Substitutions in a minibinder against a Eubacterium protein

The target is the large polyvalent protein-associated domain-containing protein from Eubacterium, possibly a single domain of it.

Target sequence: MEFKLDLNACRIIDNELILCEKQIVGIHNFFEKQCMLEYVGNNNCNWPDEKIEFVAGRAYEILQEDVNDDNEHYAIEGALEEWEKKNA

Starting minibinder: NSPPKEMSLKEYLADLAQYLIEKYERMMKENGDYSEEKFESFIEKLDKSMAKIEEIADEAVKEYLN

The structures and binding effects described here are computed predictions, not measurements.

Trial 1. Our model suggests that Met27His/Asp33Ala hinders recognition of the target. Binder His27 hydrogen-bonds to target Glu72 but lacks methionine's packing against target Met36, while Ala33 cannot keep aspartate's hydrogen bond to target Tyr39. Either loss could matter, and the starting design stays.

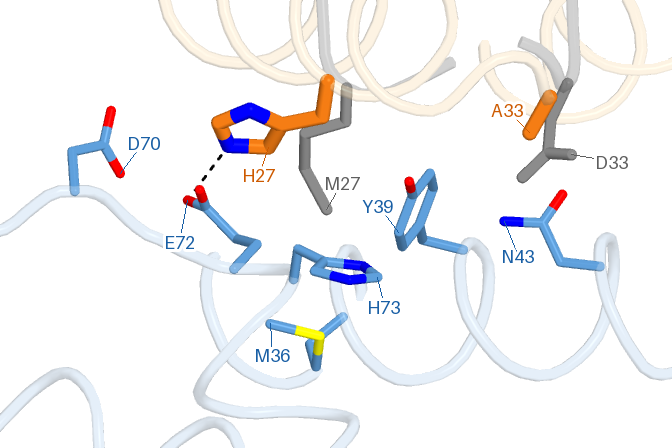
Met27His/Asp33Ala near target Met36, Tyr39 and Glu72, with old side chains gray, new ones orange and target residues blue. Dashes in these pictures mark polar contacts in a single prediction; the discussion ignores those that don't recur across predictions.

Trial 2. Tyr12Trp/Leu16Lys yields a binder predicted to hold the target more loosely. In the binder's first helix, Trp12 reaches target Phe31 but leaves target Leu19. Lys16 trades leucine's contact with Phe31 for a salt bridge to target Glu32, perhaps a poor exchange for nonpolar packing.

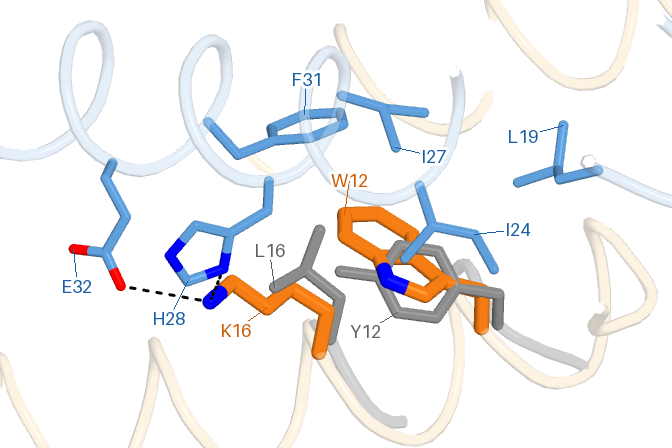
Tyr12Trp/Leu16Lys near target Leu19, His28, Phe31 and Glu32.

Trial 3. The computed consequence of Leu13Val/Leu20Ala is greatly weakened binding. Binder Val13 meets target Ile27 and Phe31, which leucine only grazes, but Ala20 no longer reaches target Cys35. Shortening both side chains may leave gaps at the interface or between the binder's helices.

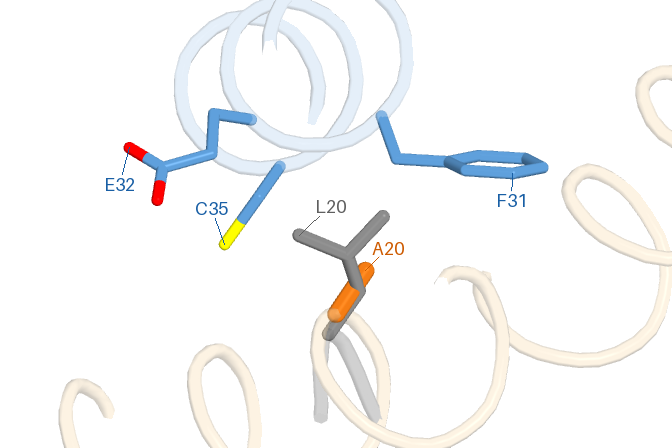
Leu20Ala near target Phe31, Glu32 and Cys35.

Trial 4. With Glu30Pro/Ala57Trp, predicted binding deteriorates sharply. Binder Pro30 removes a like charge near target Glu72, and Trp57 extends beyond target Leu17 to Leu5, Leu19, Gln23 and Ile27. These apparent gains do not explain the result; proline may distort the first helix, or tryptophan may crowd a site that fits alanine.

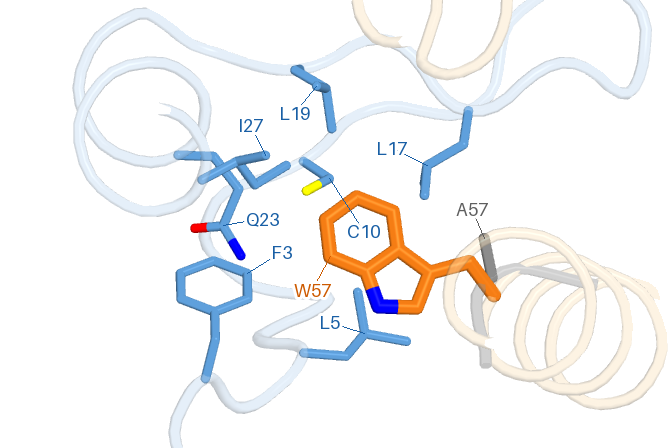
Ala57Trp near target Leu5, Leu17, Leu19 and Ile27.

Trial 5. The binder is changed by Leu9Ala/Phe42Tyr, and predicted binding is enhanced. Binder Ala9 gives up packing against target Leu17 but keeps their backbone hydrogen bond and its contact with target Leu19. Nearby, binder Ser8 gains a hydrogen bond to target Glu16, perhaps because a smaller neighbor lets it settle closer. Binder Tyr42 lies against target Cys35 and Glu38, as phenylalanine does. Neither substitution is tested alone, and both are carried forward.

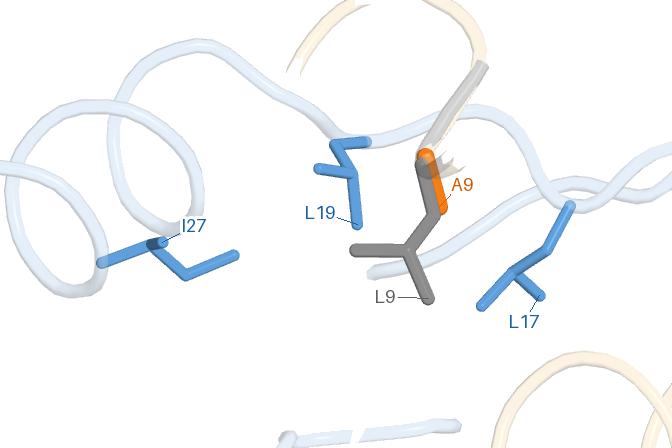
Leu9Ala near target Leu17, Leu19 and Ile27.

Trial 6. After Lys38Glu/Lys45Glu, binding is predicted to be about unchanged. In the binder's second helix, Glu38 keeps lysine's contacts with target Asn42 and Asn43, whose neutral amides can accommodate either charge. Binder Glu45 brings a like charge near the target's own Glu38, without evident net cost. The lysines stay.

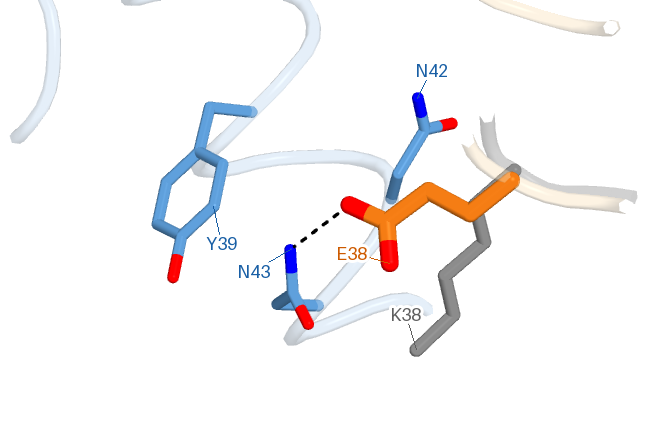
Lys38Glu near target Tyr39, Asn42 and Asn43.

Trial 7. Our model suggests that Asp15Glu/Tyr24Phe has little effect on recognition. Binder position 15 makes no lasting target contact with either acid. Phe24 loses tyrosine's hydrogen bonds to target Asn42 and the Glu38 backbone, yet still rests against target Cys35, Glu38 and Tyr39. The ring thus seems more important than the hydroxyl. Neither substitution is kept.

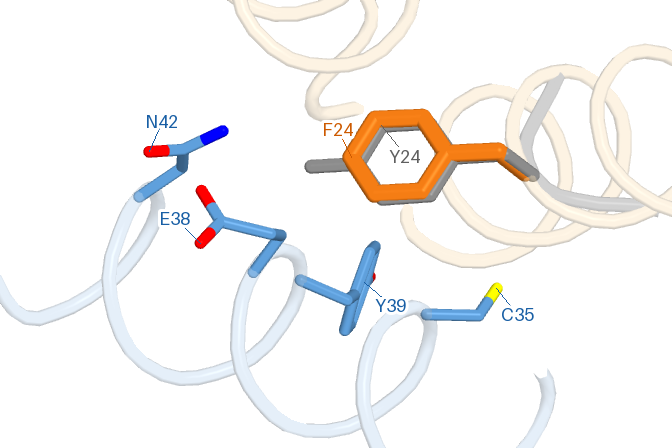
Tyr24Phe near target Cys35, Glu38, Tyr39 and Asn42.

Trial 8. Leu16Val/Val61Lys yields a looser binder in the model. Binder Leu16 fits against target Ile27, His28 and Phe31, a patch that the shorter valine scarcely reaches. Binder Lys61 retains most of valine's packing and hydrogen-bonds to the backbone of target Asn15. Lost packing at position 16 is a plausible cause, although a charge beside target Ile12 and Leu17 may also be costly.

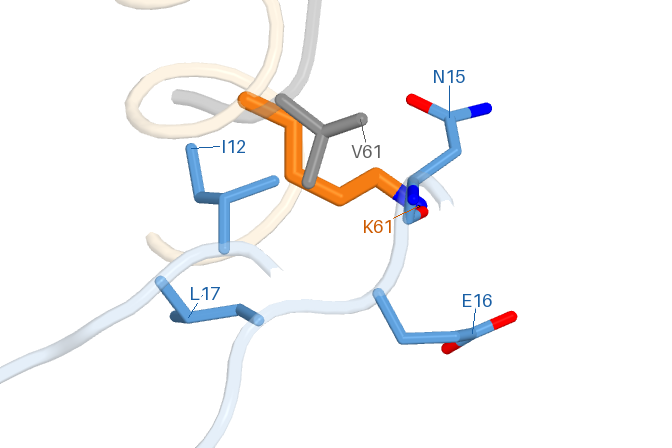
Val61Lys near target Ile12, Asn15, Glu16 and Leu17.

Trial 9. The predicted consequence of Glu6Lys/Leu16Phe is weakened binding. In the binder's opening loop, Lys6 replaces a salt bridge to target Arg11 with a like charge. Binder Phe16 keeps target His28 and Phe31 but loses Ile27. Both repulsion and a poorer fit may contribute.

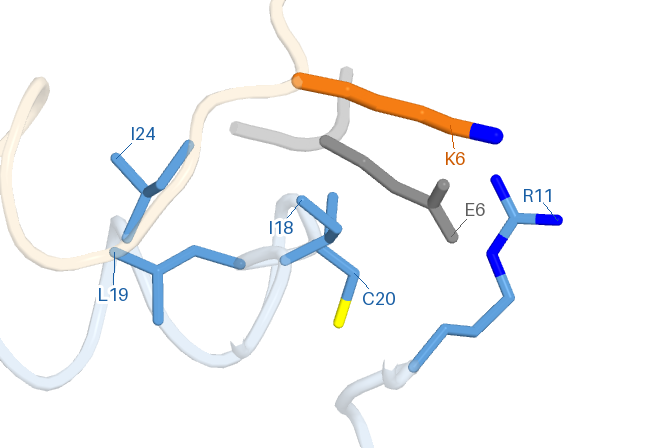
Glu6Lys near target Arg11 and Ile18.

Trial 10. With Ala9Trp/Leu13Met, computed binding falls far below that of the best design so far. Binder Trp9 keeps the backbone hydrogen bond and adds packing against target Leu17 and Ile27, while Met13 engages target Phe31. Binder Leu16, however, loses target Ile27, suggesting that added bulk disturbs the neighboring fit.

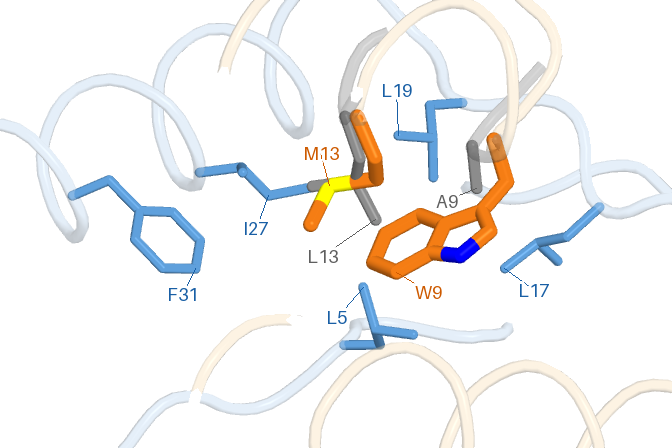
Ala9Trp/Leu13Met near target Leu17, Leu19, Ile27 and Phe31.

Trial 11. The binder is changed by Tyr12Trp/Ile56Gln, and stronger binding is predicted. Binder Trp12 retains tyrosine's contacts with target Leu19, Ile24 and Ile27, and its broader ring also covers His28. Binder Gln56 leaves target Leu7 but hydrogen-bonds to the backbone of target Phe3 and Leu5, as an isoleucine side chain cannot. Binder Lys52 also gains a salt bridge to target Glu2. Both substitutions are carried forward. The contrast with trial 2 suggests that the accompanying changes matter.

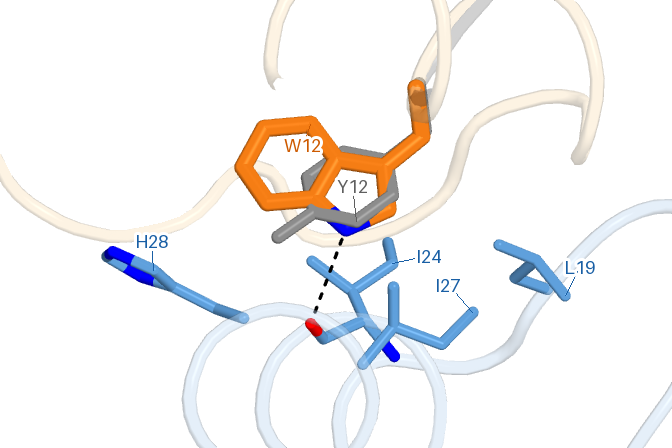
Tyr12Trp near target Leu19, Ile24, Ile27 and His28.

Trial 12. After Lys10Arg/Trp12Phe, modelled binding is essentially unchanged. Binder Arg10 forms a salt bridge with target Glu16, which lysine only brushes. Phe12 keeps tryptophan's packing partners but loses its hydrogen bond to the backbone of target Ile24. These effects may be small or may cancel, and the pair is not adopted.

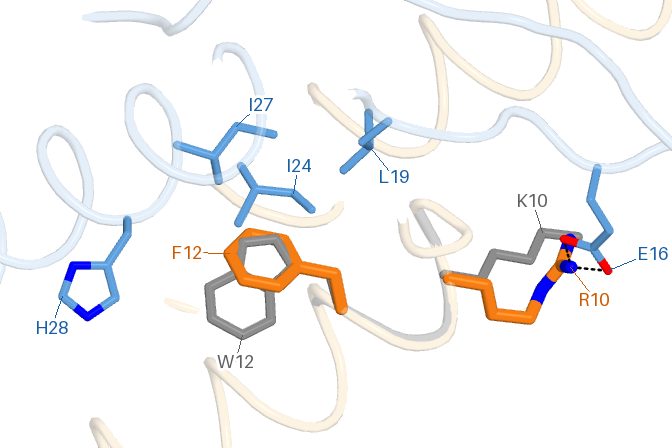
Lys10Arg/Trp12Phe near target Glu16, Ile24 and His28.

Trial 13. Our model suggests that Lys10Pro/Ile53Arg severely hinders recognition. Binder Pro10 sacrifices little direct contact but may strain the first helix. Binder Arg53 loses isoleucine's contact with target Leu5 and places a charge against target Phe3 and Phe31, probably an unfavorable setting. The neighboring salt bridge to target Glu2 also disappears.

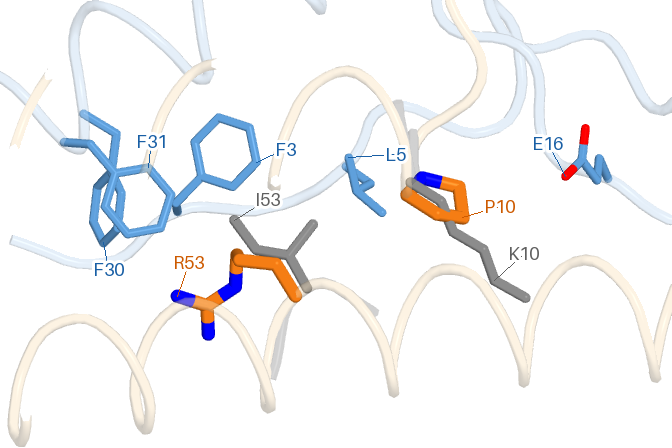
Lys10Pro/Ile53Arg near target Phe3, Leu5, Glu16 and Phe31.

Trial 14. Pro4Trp/Tyr24Leu yields a binder predicted to be much looser. Binder Trp4 reaches target Arg11 and Cys20, where proline makes no contact, but adjacent Lys5 loses its backbone hydrogen bond with target Glu21. Binder Leu24 loses tyrosine's hydrogen bonds and its packing against target Glu38. Since trial 7 tolerates losing those tyrosine bonds, the missing ring or the disturbed loop is the likelier cause.

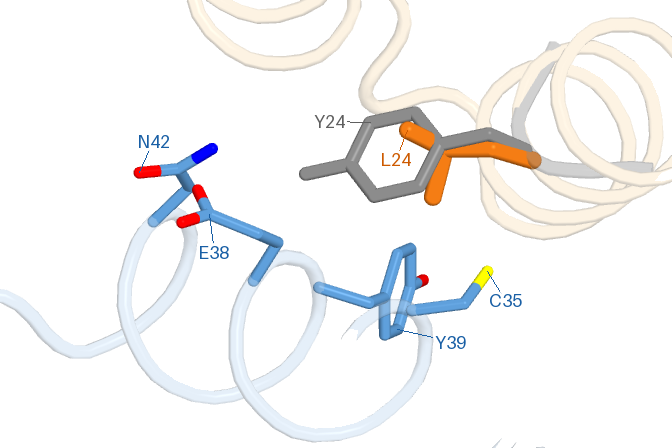
Tyr24Leu near target Cys35, Glu38, Tyr39 and Asn42.

Trial 15. The expected consequence of Trp12Phe/Asp33Thr is preserved binding. Binder Phe12 again keeps the aromatic packing, and Thr33 hydrogen-bonds to target Asn43 instead of Tyr39. Together with trial 12, this suggests that tryptophan's hydrogen bond is dispensable. The best design so far is retained.

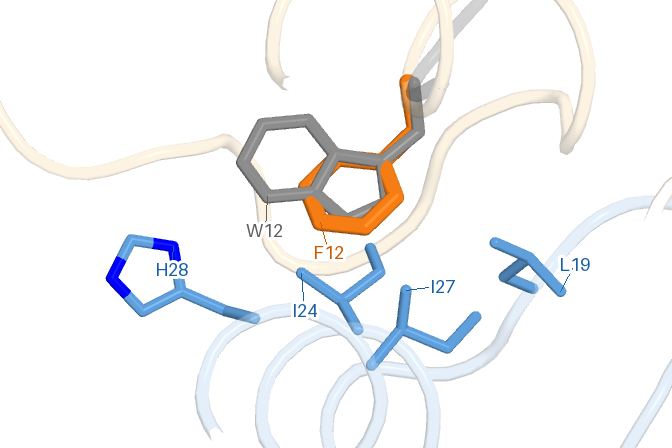
Trp12Phe near target Leu19, Ile24, Ile27 and His28.

Trial 16. With Lys10Glu/Met50Glu, predicted binding remains about the same. Binder Glu10 brings a like charge near target Glu16, apparently a forgiving site, since lysine and arginine fare similarly. Binder Glu50 lies against target Phe31 as methionine does, presumably through its nonpolar stem. Neither substitution is kept.

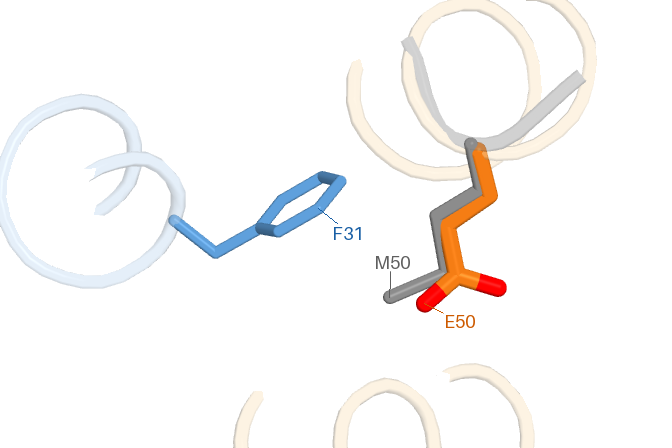
Met50Glu beside target Phe31.

The best design overall carries Leu9Ala/Tyr12Trp/Phe42Tyr/Ile56Gln, from trials 5 and 11. It is predicted to bind better than the starting design, and its interface is modelled with confidence.

Final minibinder: NSPPKEMSAKEWLADLAQYLIEKYERMMKENGDYSEEKFESYIEKLDKSMAKIEEQADEAVKEYLN

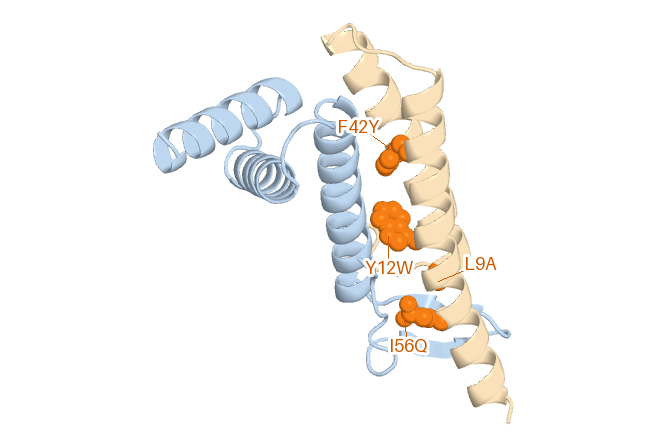
The final complex, with the target pale blue, the binder pale orange and side chains that differ from the start as orange spheres.

The predictions favor a binder that covers the target helix from Ile24 to Tyr39 with well-fitted, largely nonpolar side chains: aromatic rings at binder positions 12, 24 and 42, leucines at 16 and 20, and isoleucine at 53. They also favor backbone pairing of binder residues 5, 7 and 9 with target Glu21, Leu19 and Leu17, with small side chains at binder positions 9 and 57. Among polar residues, binder Glu6 suits target Arg11, and binder Gln56 suits the backbone of the target's opening loop. Binder positions 10, 38, 45 and 50 appear tolerant of changes in charge.

Because the substitutions come in pairs, these individual preferences remain inferences. The predictions disfavor designs with tryptophan at binder position 4, 9 or 57, positive charge at 6, 16, 53 or 61, shortened side chains at 16 or 20, no ring at 24, or proline in the first helix, even when such designs make new contacts.